Target, acyl-CoA thioester hydrolase: MGETSDPRGDLTVRTIAMPADTNANGDIFGGWVMSQMDQAGGIAGVDQAQGRVVTVAVDAMTFIRPVRVGDVLCVYTRVESVGRTSMKIQVEAWARRFRTKLREKVTEATFTFVAIDDDGRPRRLPKPEPESSSPEP

Starting nanobody: QVQLVETGGGLVQPGGSLKLSCAASGSISSIYRMGWYRQAPGKQRELVATMFSFGIIYSEDSVKGRFTISRDNAKNTVYLQMNSLKPEDTAVYYCNADPSIWTDEEYWGQGTQVTVSS

Predicted starting complex, target first:
Amino acid sequence: MGETSDPRGDLTVRTIAMPADTNANGDIFGGWVMSQMDQAGGIAGVDQAQGRVVTVAVDAMTFIRPVRVGDVLCVYTRVESVGRTSMKIQVEAWARRFRTKLREKVTEATFTFVAIDDDGRPRRLPKPEPESSSPEP
Amino acid sequence: QVQLVETGGGLVQPGGSLKLSCAASGSISSIYRMGWYRQAPGKQRELVATMFSFGIIYSEDSVKGRFTISRDNAKNTVYLQMNSLKPEDTAVYYCNADPSIWTDEEYWGQGTQVTVSS
Repeated sequence: MGETSDPRGDLTVRTIAMPADTNANGDIFGGWVMSQMDQAGGIAGVDQAQGRVVTVAVDAMTFIRPVRVGDVLCVYTRVESVGRTSMKIQVEAWARRFRTKLREKVTEATFTFVAIDDDGRPRRLPKPEPESSSPEP
Repeated sequence: QVQLVETGGGLVQPGGSLKLSCAASGSISSIYRMGWYRQAPGKQRELVATMFSFGIIYSEDSVKGRFTISRDNAKNTVYLQMNSLKPEDTAVYYCNADPSIWTDEEYWGQGTQVTVSS
């Protein structure tokens, strides 16, 4: 059982925080967490776009709690909106703590991706529809 | 399907030593984390020490310097060497394993009693 709330979205990336991801003091780099979130958003974006995407913006990134070596980082994604060439994807990073076995939200942000063609130019997304995971209760 | 079997518990005098063993059996090719928890009467179960497949060890402050966890990766077995035992170490000791980071699955042994008393 996790915290009093549950993650929103689909589990997209699941990885372990390793010693190689730490600074000299043994703290997991926030940049590493951001990179995992970008990868997860990219996976969801590729699925939505049926093709290549690129990250163009990250909004409202909030670092809530630290990640420790040995925690399992669980990154959840939910497509919030789909525009003509872009999409907004809500990304939540949660840590499953090895000590307590509980999950805690550690970071969240909204990522904007743009679908691109083989030349790197923006490409029209498939028919615009509301594309999102059901909200968690 | 996966079973954890603890051995090595017993009665020991204060200042004594015990070595606990936990073997995982079943169809697990790799176990990401194995460790020991304990539960004293009337208390919540607490982590004692744990070891990850990548070699990092964590031990609670209350046992640091007295307890040493080790692992035989080829046998999927972890050991807890308990030295300088105190009456407050009296508890049921449970082996616990997380076989994979891909799920929240975990396994518990049935526990082995450690009693420290004169």

The site spans strands and loops of the target. It has a largely nonpolar stretch (Ile16, Met18, Pro19, Val69, Gly70, Val72 and Phe98) and a set of positive side chains (Arg14, Arg96, Arg99, Lys101 and Arg103). Numbering is sequential along each chain and follows no antibody scheme.

Each trial edits the parent, the best nanobody so far. All structures and effects are model predictions, and none has been checked by experiment.

## Trial 1: Glu106Thr

Glu106 in CDR3 forms a salt bridge with target Lys101. What happens when uncharged threonine replaces it?

Predicted affinity is higher, and the variant becomes the parent. Thr106 rests against that lysine, and binder Asp104 gains packing with target Arg96. Binder Asp98 already pairs with the lysine, so a close fit may be worth more than another charge.

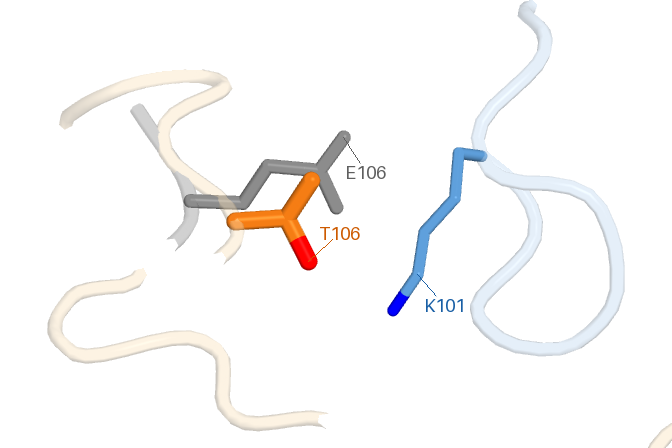
Glu106Thr beside target Lys101, with the old side chain gray, the new one orange and the target blue. Here and below, any dashes link polar atoms that lie close in one sampled model; the text goes by what most predictions agree on, which may be fewer bonds.

## Trial 2: Ile101His

Ile101 in CDR3 touches target Ile16 and Val72, and its backbone hydrogen-bonds to target Arg14. How does histidine compare?

Predicted affinity is essentially unchanged, so the parent stays. His101 trades target Val72 for Thr15 and keeps the other contacts, while binder Trp102 gains a backbone bond to target Arg14. Gains and losses may cancel.

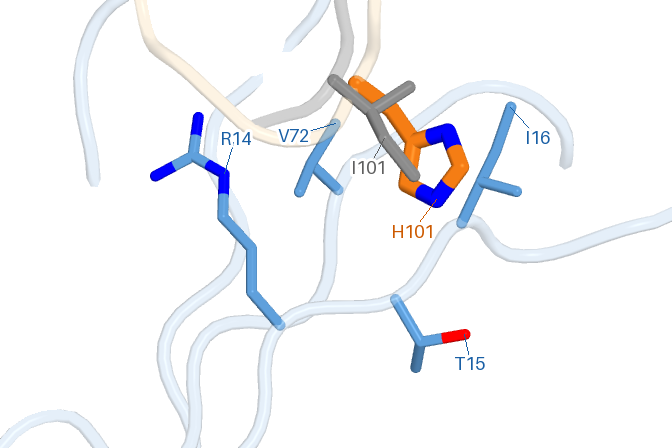
Ile101His with target Arg14, Thr15, Ile16 and Val72.

## Trial 3: Thr50Met

Thr50 in CDR2 lies against target Phe98. What does a longer, nonpolar methionine do here?

It leaves predicted affinity about level and is not kept. Met50 meets the same ring. Binder Thr106 gains a hydrogen bond to target Lys101, but binder Tyr37 loses one to the backbone of target Phe98, possibly an even exchange.

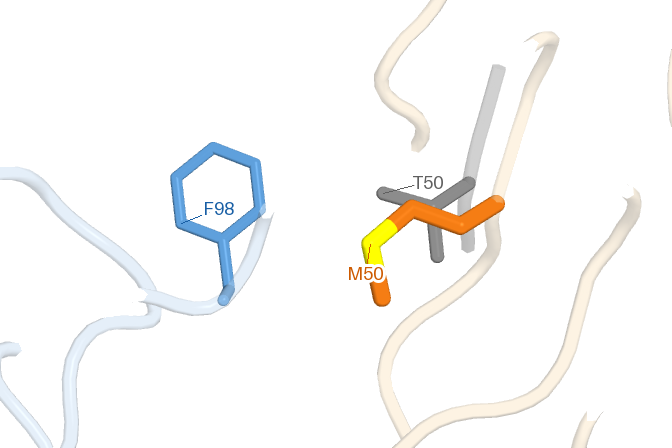
Thr50Met beside target Phe98.

## Trial 4: Tyr32Asp

Tyr32 in CDR1 leans on target Ile16 and hydrogen-bonds to the backbone of target Gly70. What follows from putting aspartate there?

Predicted affinity is much lower, and the edit is dropped. No reliable bound structure emerges. Aspartate is probably too short to reproduce either contact, and its charge would be costly beside a nonpolar surface.

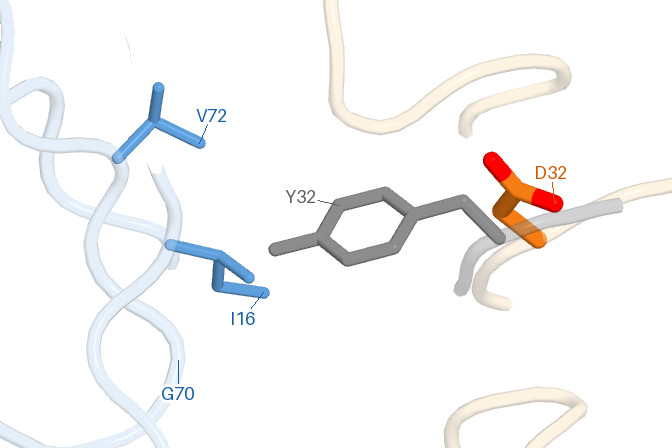
Tyr32Asp with target Ile16, Gly70 and Val72.

## Trial 5: Tyr32Pro and Phe54His

Binder Tyr32 meets target Ile16 and Gly70, while Phe54 in CDR2 covers target Ile16 and Met18. How do proline and histidine fare in their places?

The pair gives far lower predicted affinity, and the parent stands. The complex cannot be modelled with confidence. Proline lacks tyrosine's aromatic ring and hydroxyl, and histidine is more polar than phenylalanine, so either could be responsible.

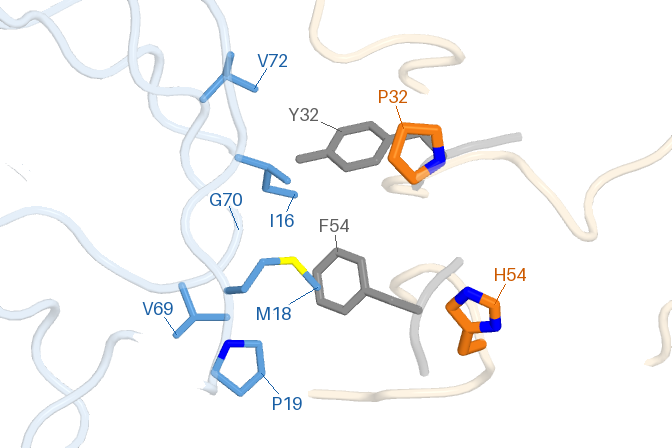
Tyr32Pro and Phe54His, overlaid on the parent's pose, with target Ile16, Met18 and Gly70.

## Trial 6: Asp104Arg

Asp104 in CDR3 forms salt bridges with target Arg14, Arg96 and Arg103, and also meets Arg96 through packing and a backbone hydrogen bond. What does reversing its charge do?

Predicted affinity is sharply lower, and the edit is discarded. The binder's placement is uncertain, but an arginine among these arginines would presumably turn attraction into repulsion.

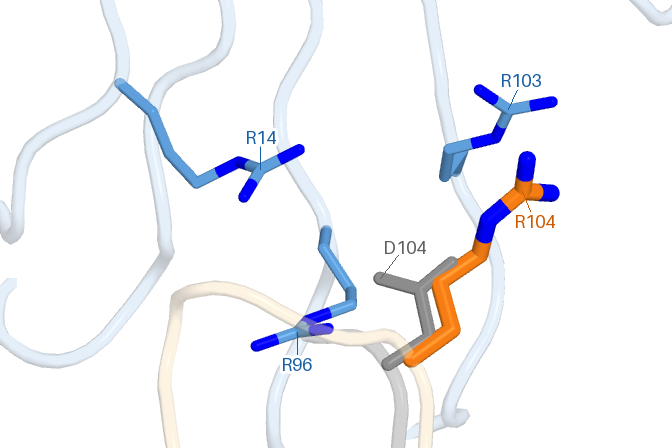
Asp104Arg with target Arg14, Arg96 and Arg103.

## Trial 7: Thr50Val and Asp104Glu

Binder Thr50 touches target Phe98, and binder Asp104 engages the target's arginine cluster. What if the first keeps its shape as valine and the second its charge as glutamate?

Predicted affinity is lower, so neither is kept. Val50 still touches the ring. Glu104 lies along target Arg96 but retains a salt bridge only to Arg103, and binder Thr103 loses its backbone bond to target Arg14. The longer acid may fit the cluster poorly, though valine could contribute too.

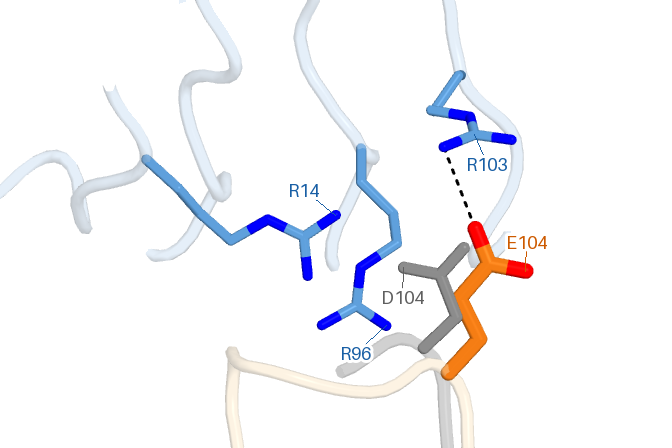
Asp104Glu with target Arg14, Arg96 and Arg103.

## Trial 8: Tyr32Phe and Phe54Leu

Binder Tyr32 and Phe54 share target Ile16, the first also bonding to target Gly70 and the second touching Met18. What comes of removing the former's hydroxyl and making the latter leucine?

The result is lower predicted affinity, and the parent remains. Phe32 keeps its packing without the hydrogen bond, and Leu54 finds no lasting contact. Binder Arg33 picks up target Gly70 and Phe98, binder Phe52 shifts from target Phe98 to Ile16, and binder Ile56 leaves target Pro19. This rearrangement apparently fails to compensate, and either edit could carry the cost.

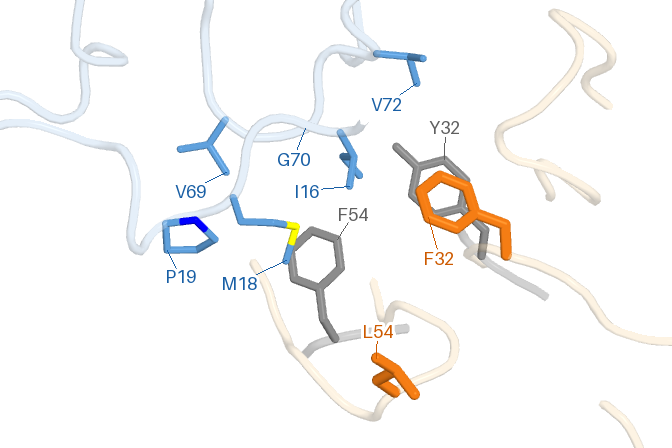
Tyr32Phe and Phe54Leu with target Ile16, Met18, Pro19 and Gly70.

## Trial 9: Phe54Ser

Binder Phe54 sits against target Ile16 and Met18. How does a small, polar serine perform there?

Predicted affinity is far lower, and serine is rejected. With no dependable bound structure, the likely explanation rests on chemistry: serine offers little surface to cover those nonpolar side chains.

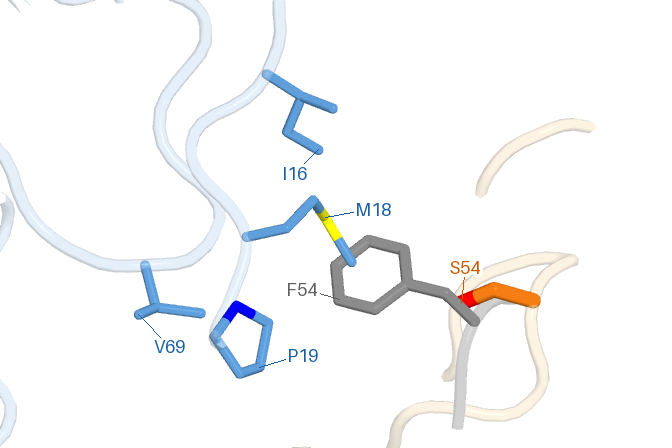
Phe54Ser with target Ile16, Met18, Pro19 and Val69.

## Trial 10: Tyr58Glu

Tyr58 in CDR2 contacts target Phe98 and Arg99, hydrogen-bonding to the latter. What is the effect of an acid here?

Predicted affinity hardly moves, and the parent is retained. Glu58 touches target Phe98 but forms no salt bridge with Arg99. The tyrosine's hold on that arginine seems dispensable in this parent.

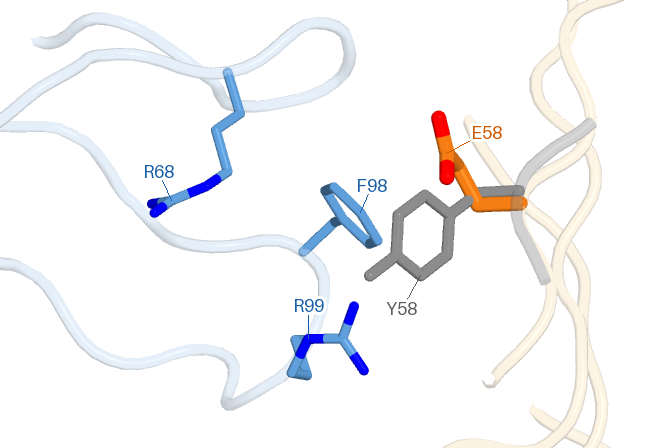
Tyr58Glu with target Arg68, Phe98 and Arg99.

## Trial 11: Phe54Val

What happens when binder Phe54, next to target Ile16 and Met18, becomes a compact, nonpolar valine?

Lower predicted affinity leaves the parent in place. Val54 reaches only target Met18. The penalty is milder than with serine, suggesting that nonpolar character helps but reach also matters.

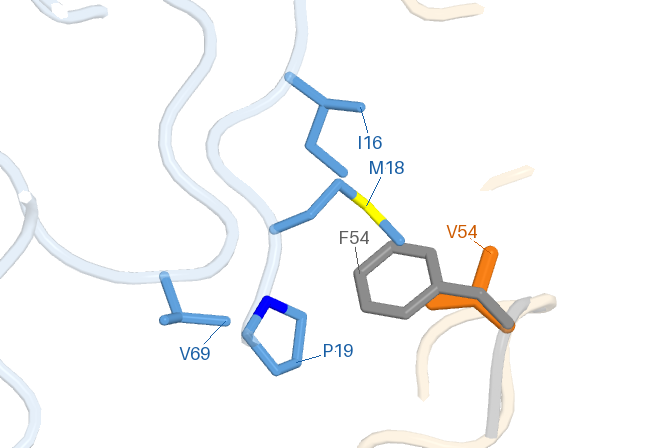
Phe54Val with target Ile16, Met18, Pro19 and Val69.

## Trial 12: Arg33Gln

Arg33 in CDR1 lies near target Lys101, which is also positive. How does neutral glutamine compare?

Predicted affinity is higher, making this the new parent. Gln33 settles against target Phe98, and binder framework residue Tyr37 gains packing with target Arg99 and Lys101. Removing the repulsion probably lets the surfaces fit more closely.

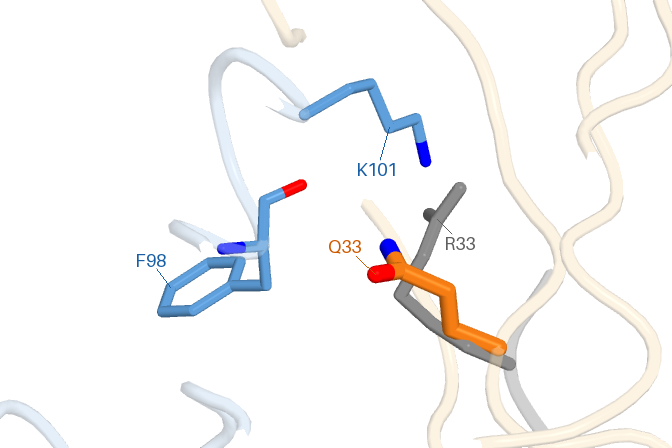
Arg33Gln with target Phe98 and Lys101.

## Trial 13: Ile101His and Trp102Glu

In CDR3, Ile101 touches target Thr15, Ile16 and Val72 and bonds through its backbone to target Arg14, against which binder Trp102 rests. What do histidine and glutamate do together?

They give higher predicted affinity, and both are carried forward. His101 contacts target Arg14, Ile16 and Val72, while Glu102 now supplies the backbone bond to Arg14. A negative charge near that arginine may help, although no salt bridge appears. Histidine alone made little difference in an earlier parent, but glutamate is not tried alone, so the gain belongs to the pair.

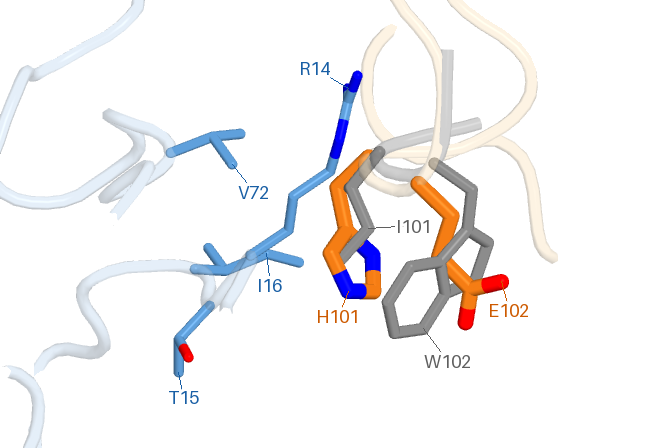
Ile101His and Trp102Glu with target Arg14, Thr15, Ile16 and Val72.

## Trial 14: Tyr58Asp and Glu102Asp

Binder Tyr58 lies against target Phe98 and Arg99, and binder Glu102 makes a backbone bond to target Arg14. What if both become aspartate?

Predicted affinity is much lower, and the pair is dropped. Asp58 still touches target Phe98 and forms salt bridges with Arg68 and Arg99, while Asp102 keeps its bond. Binder Gln33 gains a hydrogen bond to target Lys101, and binder His101 reaches target Thr15. However, binder Thr106 and Trp108 both lose their packing with that lysine. This may outweigh the new bridges, but the contacts do not clearly explain so large a fall or which edit causes it.

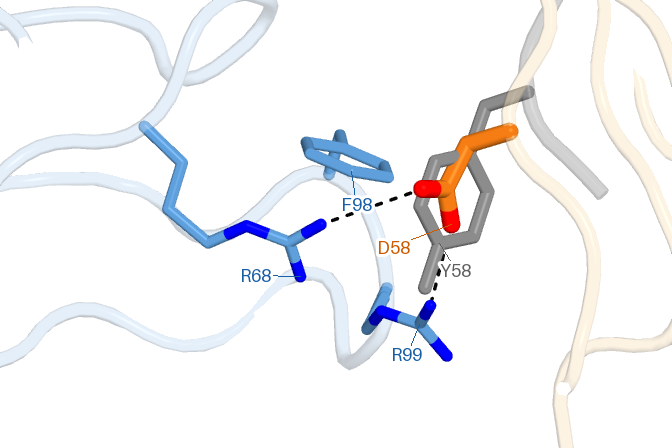
Tyr58Asp with target Arg68, Phe98 and Arg99.

## Trial 15: Phe54Tyr

In this parent, binder Phe54 contacts target Ile16, Met18, Pro19 and Val69. What difference does an added hydroxyl make?

It makes predicted affinity far lower, so phenylalanine stays. Tyr54 keeps only target Ile16 and Met18. Target Lys101 again gains a bond with binder Gln33 while losing binder Thr106 and Trp108. The hydroxyl may fit badly in the nonpolar patch and shift the whole binder.

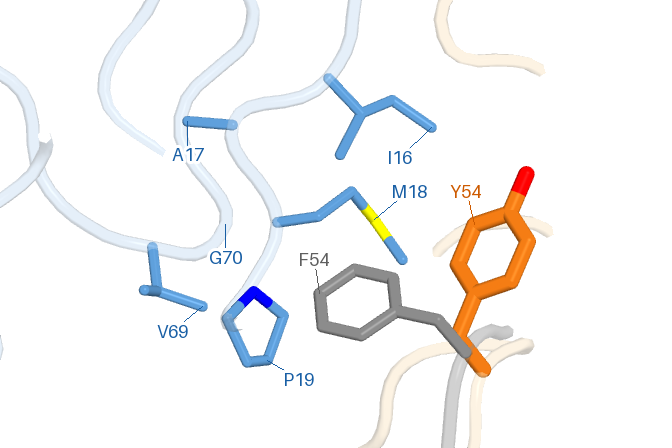
Phe54Tyr with target Ile16, Met18, Pro19 and Val69.

## What this target wants

The best design comes from trial 13 and carries Arg33Gln, Ile101His, Trp102Glu and Glu106Thr. Its interface is modelled with confidence, and its predicted affinity is far higher than at the start.

Final nanobody: QVQLVETGGGLVQPGGSLKLSCAASGSISSIYQMGWYRQAPGKQRELVATMFSFGIIYSEDSVKGRFTISRDNAKNTVYLQMNSLKPEDTAVYYCNADPSHETDETYWGQGTQVTVSS

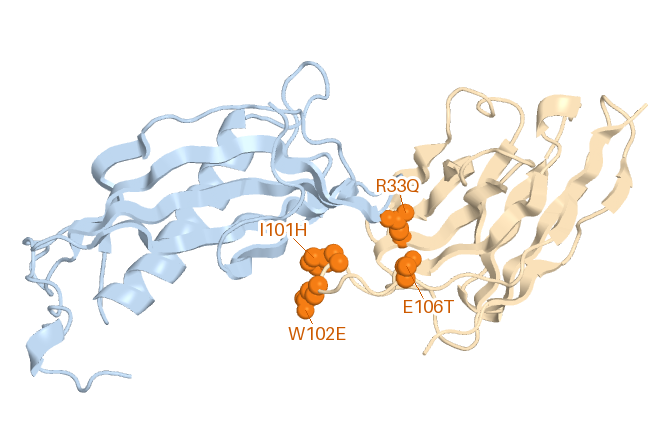
The final complex, with the target pale blue, the binder pale orange and the changed side chains as orange spheres.

The predictions favor two aromatic anchors on the target's nonpolar stretch: binder Tyr32, which also bonds to the target backbone, and binder Phe54. Every variant that alters either has lower predicted affinity. Opposite the target's arginines they favor the short acid Asp104, with binder Asp98 and Glu60 supplying further salt bridges that no trial probes directly.

Near target Lys101, the preferred binder residues are neutral Gln33 and Thr106, and near target Arg14, His101 paired with Glu102. Binder positions 50 and 58 show some latitude, accepting methionine and glutamate respectively. The predictions argue against positive charges facing the target's basic residues, against smaller or more polar anchors, and against assuming that more salt bridges make a better design.